The binder, a nanobody, covers a surface of strands and loops on a bacterial RNA methyltransferase, where aromatic and methionine side chains lie among arginines and lysines. All structures and binding outcomes here are computed, not measured.

Target sequence: MVQRIAALLPDAEQRRMFGGRAFFADGNMLVCVRKDESLMVRVGAADYEAALAEPGVGPCDGTGRPMRGWVVVRPASLEGDALAHWVGRASAFVATLPPK

Starting nanobody: QVQLQESGGGLVQPGGSLRLSCSASGSDFLIDIMGWYRQALGKQRELVANIDLGGDTEYIDSVKGRFTISRDNAKNMVYLQMNSLKPEDTAVYFCNAKAYARSDLDTPYDYWGQGTQVTVSS

Co-folded model of the target and the binder:
Amino acid sequence: MVQRIAALLPDAEQRRMFGGRAFFADGNMLVCVRKDESLMVRVGAADYEAALAEPGVGPCDGTGRPMRGWVVVRPASLEGDALAHWVGRASAFVATLPPK
Amino acid sequence: QVQLQESGGGLVQPGGSLRLSCSASGSDFLIDIMGWYRQALGKQRELVANIDLGGDTEYIDSVKGRFTISRDNAKNMVYLQMNSLKPEDTAVYFCNAKAYARSDLDTPYDYWGQGTQVTVSS
């Protein structure tokens, strides 16, 4: 999965984080590939409820407290063109943020 | 804003065992790496073991095969099972957490517990 995302985001900085691989644009994290191949995706507050309602999508929480604006997508929901759609949603949101 | 609380230290004879525990509490942080460091009297603090959120571990050579680090991600707990203890393991053991603010995932913060004494002597 890391290689598929790197092809979609050729200019993104990558960091080892959270036991996986995180991708950054101008200092803002877009996505993080987890060890189980699930994808942590930054969708932002406005898109959050709609993203959560999609199949195979759940809240991102590390301690039982959801991070609003972040979702986790199951590997089965990232097959085919679905990965590019989720990376695209993260890229669209992060493009609205100031560079860091 | 991450608070770390160690427990499980004490006095034990050579060859004995202890289990250290550390709980992490706090809000607005994601905890990535948790670990144990130790500091013997008159020495610099050294890494003993760490474990990342994915379960990957690192140990210093002197404890490999004797110490086991583990974590419970749901409870934000980290454990150090110490077997076959030697006098050279005598130190204050510190819990450590590397964490990120939920609002800013590009800046890591290090948090430290107050330490728990482990003494191995006959």
């Amino acid at each position: 999965m890391v290689q598929r995302i790197a092809a979609l985001l050729p200019d993104a900085e990558q960091r080892r984080m959270f036991g996986g691989r995180a991708f950054f644009a101008d200092g803002n994290m877009l996505v993080c590939v987890r060890k189980d191949e699930s994808l942590m995706v930054r969708v932002g507050a406005a898109d959050y409820e709609a993203a959560l309602a999609e199949p195979g999508v759940g809240p991102c929480d590390g301690t039982g407290r959801p991070m609003r604006g972040w979702v986790v997508v199951r590997p089965a929901s990232l097959e085919g063109d679905a990965l590019a759609h989720w990376v695209g949603r993260a890229s669209a949101f992060v493009a609205t943020l100031p560079p860091k | 804003q991450v608070q770390l609380q160690e427990s499980g230290g004490g006095l034990v004879q050579p060859g004995g065992s202890l289990r250290l525990s550390c709980s992490a509490s706090g809000s607005d942080f994601l905890i990535d790496i948790m670990g144990w460091y130790r500091q013997a009297l008159g020495k610099q603090r050294e890494l003993v073991a760490n474990i990342d959120l994915g379960g990957d571990t690192e140990y210093i050579d002197s404890v490999k095969g004797r110490f086991t680090i583990s974590r419970d991600n749901a409870k934000n707990m980290v454990y150090l099972q110490m077997n076959s203890l030697k006098p050279e393991d005598t130190a204050v053991y510190f819990c450590n957490a590397k964490a990120y603010a939920r609002s800013d995932l590009d800046t890591p913060y290090d948090y430290w517990g107050q330490g728990t004494q482990v003494t191995v002597s006959s």

Numbering is sequential along each chain, not by an antibody scheme. At the start, binder L30, D32, L53, Y100 and L105 gather around target F18, while binder D28, D52, D56 and D104 form salt bridges. Each candidate is compared with its parent, the best design so far.

## Candidate 1: D32W

In the D32W variant, the predicted bond with the target is far weaker than in the parent. Binder D32, in CDR1, rests against target F18 and hydrogen-bonds to its backbone. Tryptophan is much larger and cannot accept a hydrogen bond as a carboxylate does. Either could matter, but the variant cannot be placed reliably on the target. The parent stays.

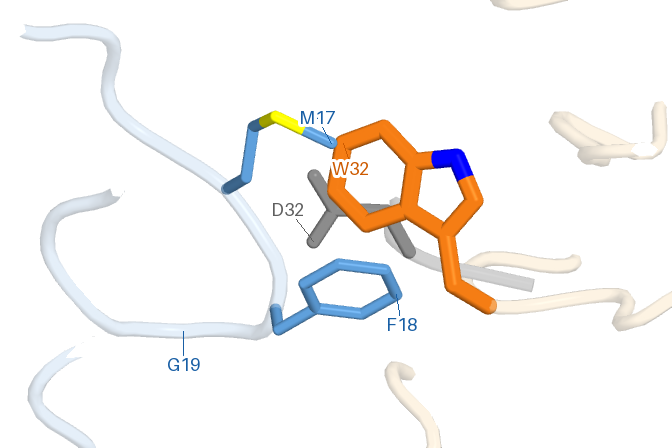
D32W beside target M17, F18 and G19, with the old side chain gray, the new one orange and target residues blue. Only one of the repeated predictions is pictured each time, with dashes for its possible hydrogen bonds; some don't hold up in repeat predictions, and the text doesn't count them.

## Candidate 2: L30I

L30I probably improves binding, according to the prediction. Leucine and isoleucine at this CDR1 position both touch target F18 and M67, and elsewhere the backbone of binder D106 gains a hydrogen bond to target R15. The different branching may seat the binder better, though the unchanged local contacts do not explain the gain. L30I is carried forward.

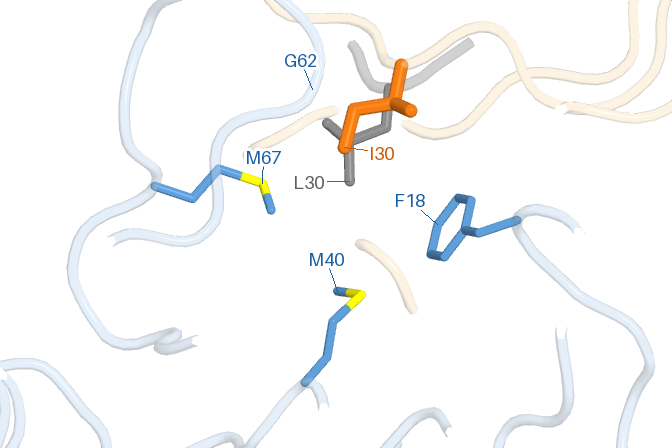
L30I with target F18, M40, G62 and M67.

## Candidate 3: S27E and L105F

The S27E and L105F variant, set against the parent, is modelled as a roughly equivalent binder. CDR1 position 27 has no lasting target contact before or after. In CDR3, F105 keeps the leucine's contacts with target F18, M29, M67 and W70 and adds M40. Binder D52 and D56 also gain contacts around target R16. The hydrophobic patch seems to have room for a ring, but the added contacts bring no net benefit, and neither mutation is kept.

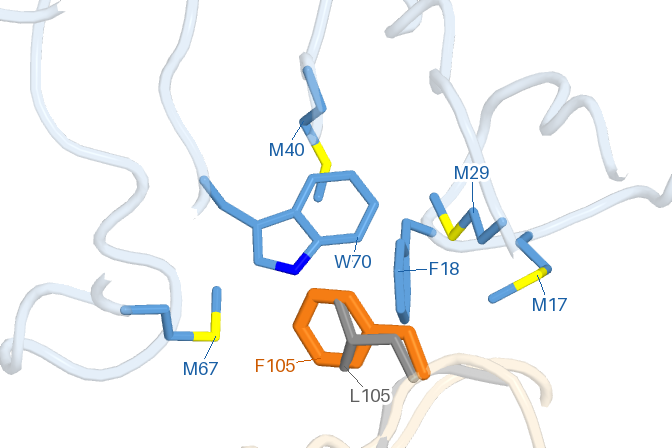
L105F among target F18, M29, M40, M67 and W70.

## Candidate 4: S27L and S103P

Predicted binding after S27L and S103P is stronger. Neither serine holds a steady contact, whereas the backbone of L27 hydrogen-bonds to target R65 and that of P103, in CDR3, to target W70. Binder D104 gains a salt bridge with target R42, although binder D32 loses target M17 and binder D106 loses target N28 and M29.

Both new hydrogen bonds use the binder's main chain, which suggests better loop shape, perhaps with proline stiffening CDR3. The two effects cannot be separated, and both mutations are carried forward.

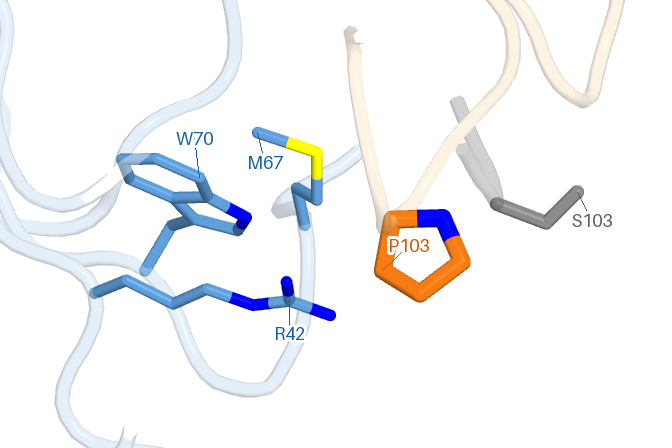
S103P near target R42, M67 and W70.

## Candidate 5: P103M and D106E

Together, P103M and D106E appear detrimental to predicted binding. M103 loses the proline's backbone hydrogen bond to target W70. Further along CDR3, E106 gives up the aspartate's backbone bond to target R15 but keeps the salt bridge with K100. It also touches target F24, N28 and M29, bonds to the M29 backbone and pairs with R42.

Binder D104 meanwhile loses its own bridge to target R42, so the longer glutamate may simply take over a neighbor's partner while the loop loosens. The parent stays.

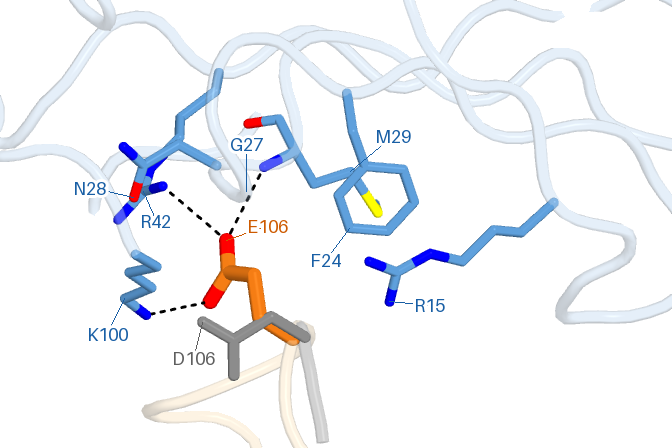
D106E with target R15, F24, N28, M29, R42 and K100.

## Candidate 6: D56N and L105V

In the D56N and L105V variant, the computed bond with the target is far weaker than in the parent. Binder D56, in CDR2, forms salt bridges with target R16 and K35, and binder L105 lies against target F18, M29, M67 and W70. Asparagine removes the charge and valine shortens the hydrophobic reach. No dependable complex emerges to show which matters more, and both are dropped.

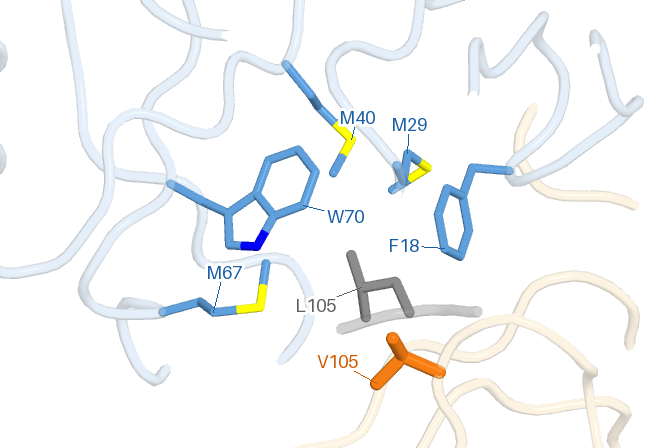
L105V laid onto the parent's pose, with target F18, M29, M40, M67 and W70.

## Candidate 7: L27W and P103E

L27W with P103E probably impairs binding, by a large predicted margin. W27 loses the backbone hydrogen bond to target R65. E103 loses the one to target W70 and only grazes R42, which no longer pairs with binder D104. Binder D106 gains a contact with target F24. An acid near an arginine looks attractive, but loop geometry may count for more here. Neither mutation is kept.

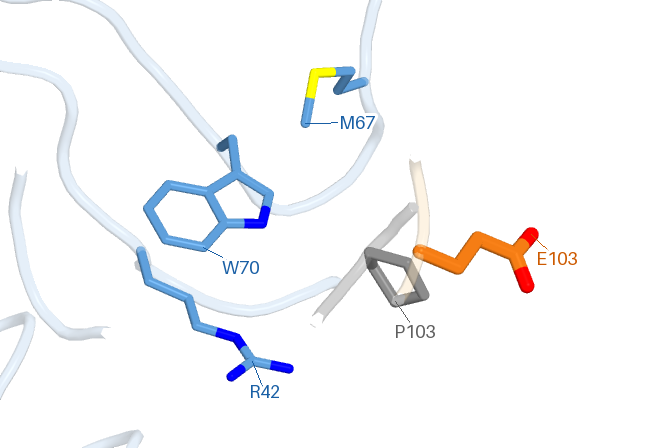
P103E near target R42, M67 and W70.

## Candidate 8: D32T and D104Y

The D32T and D104Y variant, set against the parent, is predicted to be a far weaker binder. In the parent, D32 bonds to the backbone of target F18, and D104 in CDR3 bridges target R42 and K100. Both replacements are neutral, so the salt bridges cannot survive and the hydrogen bond may suffer. The variant's placement is too uncertain to show new contacts, and the parent stays.

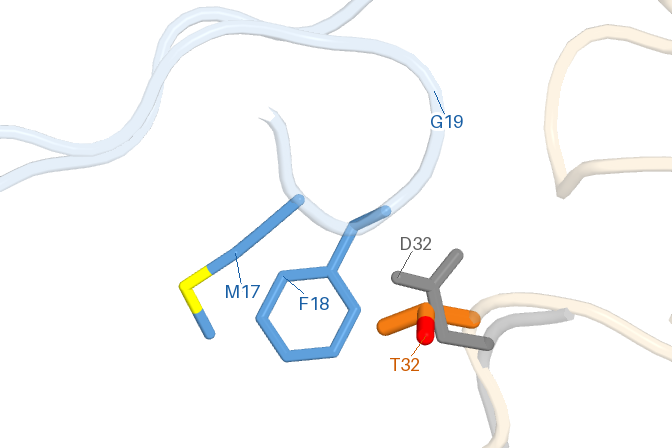
D32T laid onto the parent's pose, beside target M17, F18 and G19.

## Candidate 9: D32I and Y100I

Modelled binding after D32I and Y100I is far weaker. Isoleucine has no side-chain atom to replace the hydrogen bond from binder D32 to target F18. It also lacks the flat ring with which Y100, in CDR3, covers target M17 and F18. The pair plausibly disrupts the same spot twice, though no trustworthy arrangement is available to check. Both are dropped.

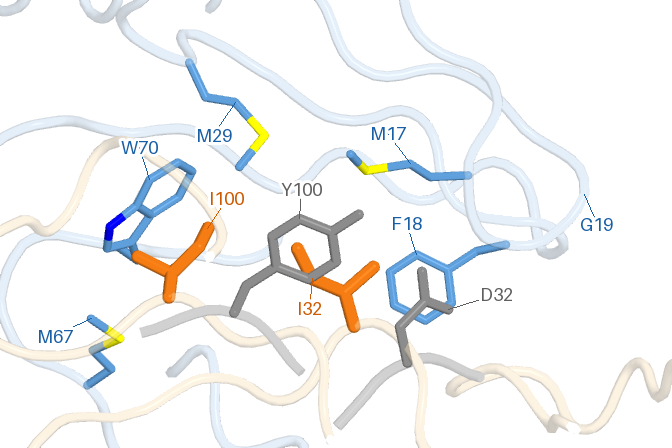
D32I and Y100I with target M17, F18, G19 and nearby residues.

## Candidate 10: I30L and R102L

Together, I30L and R102L appear beneficial to predicted binding. The restored L30 touches target M40 as well as F18 and M67. In CDR3, R102 bonds to the backbone of target R65 but puts two positive charges close together; L102 keeps only the contact with target M67. Binder L27 now meets target G64, and the backbone of binder D28 bonds to target T63. Binder L105 loses target F18, and binder D106 loses its bond to target R15.

Relief of charge repulsion may let CDR1 settle against this target loop. The earlier gain from L30I points toward R102L, but that mutation is never tested alone. Both are carried forward.

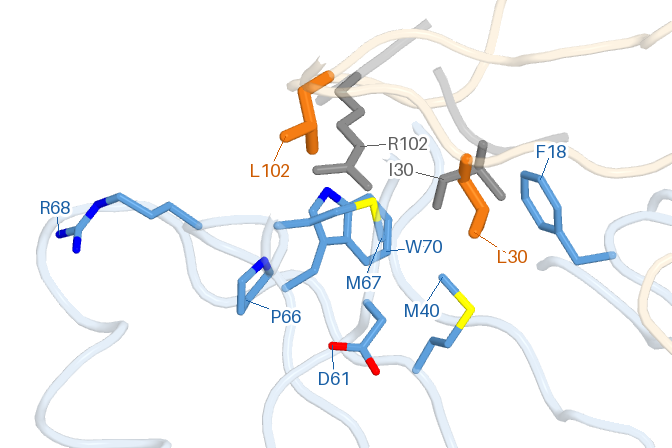
R102L and I30L with target F18, M40, M67, W70 and nearby residues.

## Candidate 11: L27S and P103D

In the L27S and P103D variant, the bond with the target is expected to be far weaker than in the parent. Binder L27 touches target G64, and the P103 backbone bonds to target R42 and W70; neither replacement keeps a stable contact. Binder D28 and F29 also lose backbone bonds to target T63, while binder D106 gains a bond to target M29. Both binder loops seem to lose their seating, and the parent stays.

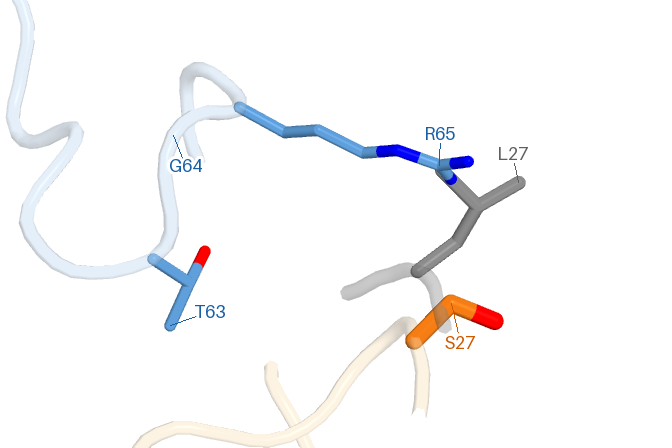
L27S beside target T63, G64 and R65.

## Candidate 12: Y100G and L102S

Y100G with L102S probably impairs binding, and the computed loss is large. Binder Y100 covers target M17 and F18, and binder L102 leans on target M67. Glycine and serine strip away most of this nonpolar surface and may make CDR3 more flexible. The prediction settles on no clear binding position, and neither mutation is kept.

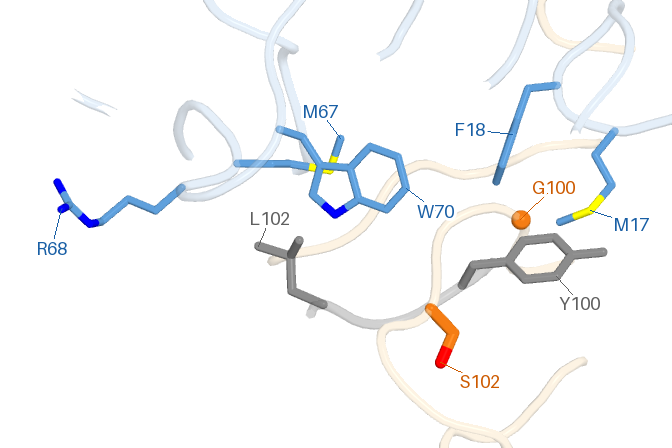
Y100G and L102S laid onto the parent's pose, with target M17, F18, M67, R68 and W70.

## Candidate 13: L102P and L105I

The L102P and L105I variant, set against the parent, is modelled as a far weaker binder. P102 still touches target M67 and adds T63. I105 keeps target M29 and W70 but trades M67 for F18. In CDR1, F29 loses its hydrogen bonds to target T63, and L30 shifts from target M40 to G62. The local changes look mild, so the cost may lie in a reshaped CDR3 disturbing CDR1. The parent stays.

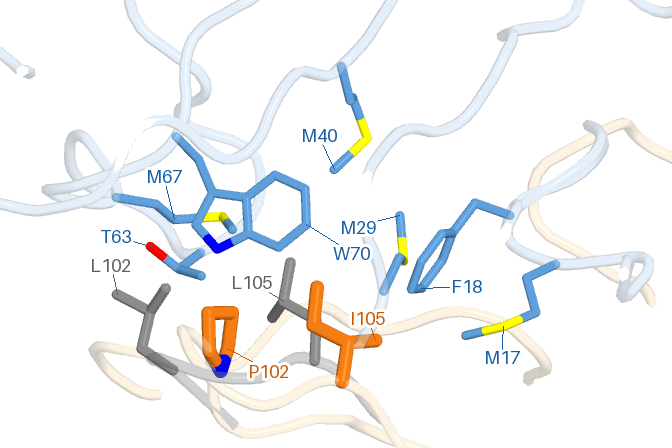
L105I and L102P among target F18, M29, T63, M67 and W70.

## Candidate 14: L30D and D104E

Predicted binding after L30D and D104E is far weaker. Binder L30 sits against target F18, M40 and M67, where a carboxylate would shed water without finding a countercharge. E104 keeps its charge, but its extra length may misalign the salt bridges with target R42 and K100. Without a reliable model of the complex, both explanations remain conjecture. Both mutations are dropped.

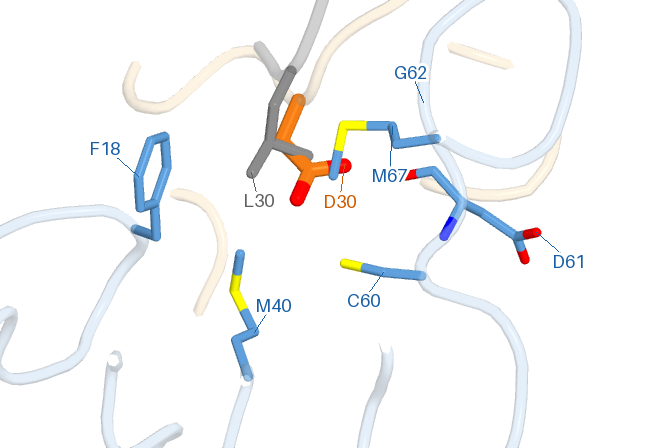
L30D laid onto the parent's pose, with target F18, M40, D61 and M67.

## Candidate 15: L27S and P103E

Together, L27S and P103E appear highly detrimental to computed binding. S27 loses the leucine's contact with target G64 and merely brushes T63. E103 keeps a backbone bond to target R42 but loses the one to W70. Binder D28 and I31 each lose a contact with target T63, and binder D104 loses its bridge to R42. As in candidate 11, the damage spreads to neighbors, suggesting that these positions support loop shape. The parent stays.

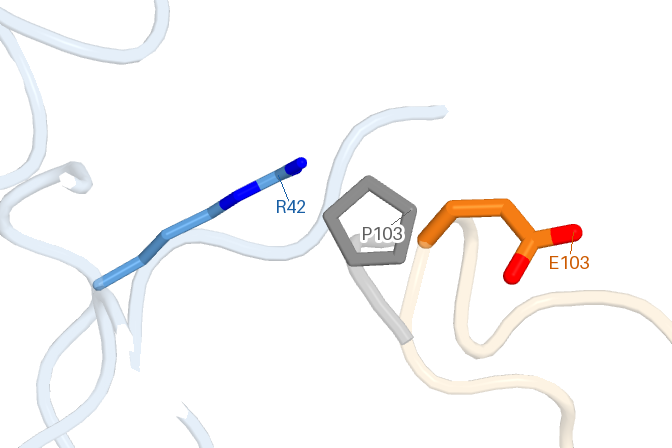
P103E beside target R42.

## Candidate 16: L30S

In the L30S variant, the predicted bond with the target is weaker than in the parent. Serine still touches target F18 and M67 but no longer reaches M40. A small polar side chain presumably fills this hydrophobic site less well than leucine. The mutation is not kept.

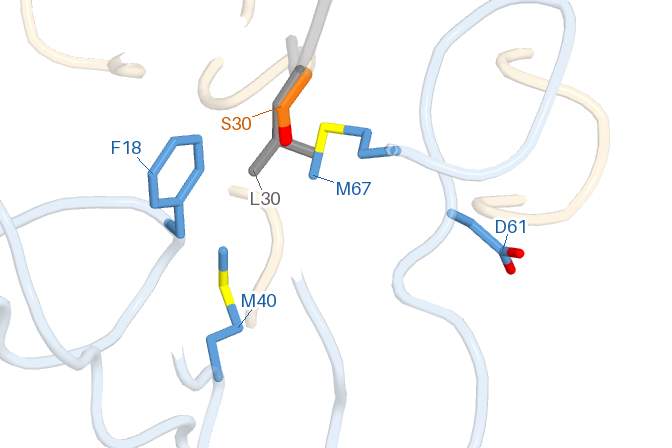
L30S with target F18, M40, D61 and M67.

## What the predictions favor

The best design is candidate 10, predicted to bind far better than the start. It carries S27L, R102L and S103P, with position 30 back at leucine.

Final sequence: QVQLQESGGGLVQPGGSLRLSCSASGLDFLIDIMGWYRQALGKQRELVANIDLGGDTEYIDSVKGRFTISRDNAKNMVYLQMNSLKPEDTAVYFCNAKAYALPDLDTPYDYWGQGTQVTVSS

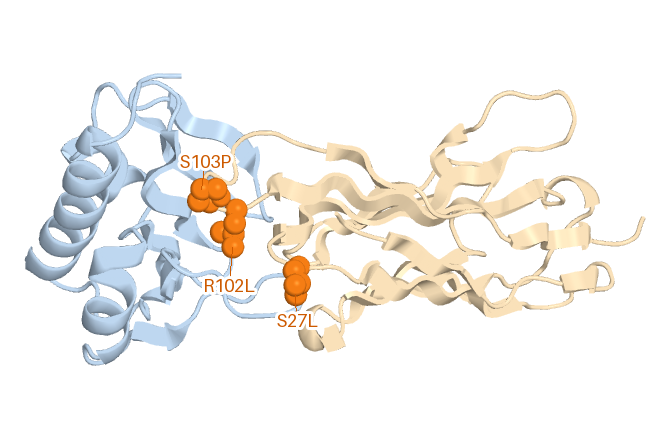
The final complex, with the target pale blue, the binder pale orange and side chains that differ from the start as orange spheres.

The predictions favor nonpolar cover for the target patch of M17, F18, M29, M40, M67 and W70, supplied by binder L30, L53, Y100, L102 and L105. Position 30 suits leucine or isoleucine, and 105 seems to tolerate phenylalanine. Around that patch, the favored design keeps its aspartates: binder D32 for the target F18 backbone, D52 and D56 for target R16, D56 also for K35, D28 for R65, D104 for R42, and D104 and D106 for K100. Binder L27 and P103 are favored together, apparently helping the loops make backbone hydrogen bonds to target T63, R42 and W70.

The predictions argue most directly against tryptophan at 32 and serine at 30, each tested alone. Paired mutations give less specific warnings: avoid neutralizing the interface aspartates, shrinking Y100 or L105, putting proline at 102, replacing P103, or placing a positive charge beside target R65. Extra contacts alone do not ensure better predicted binding, especially when neighboring residues lose theirs.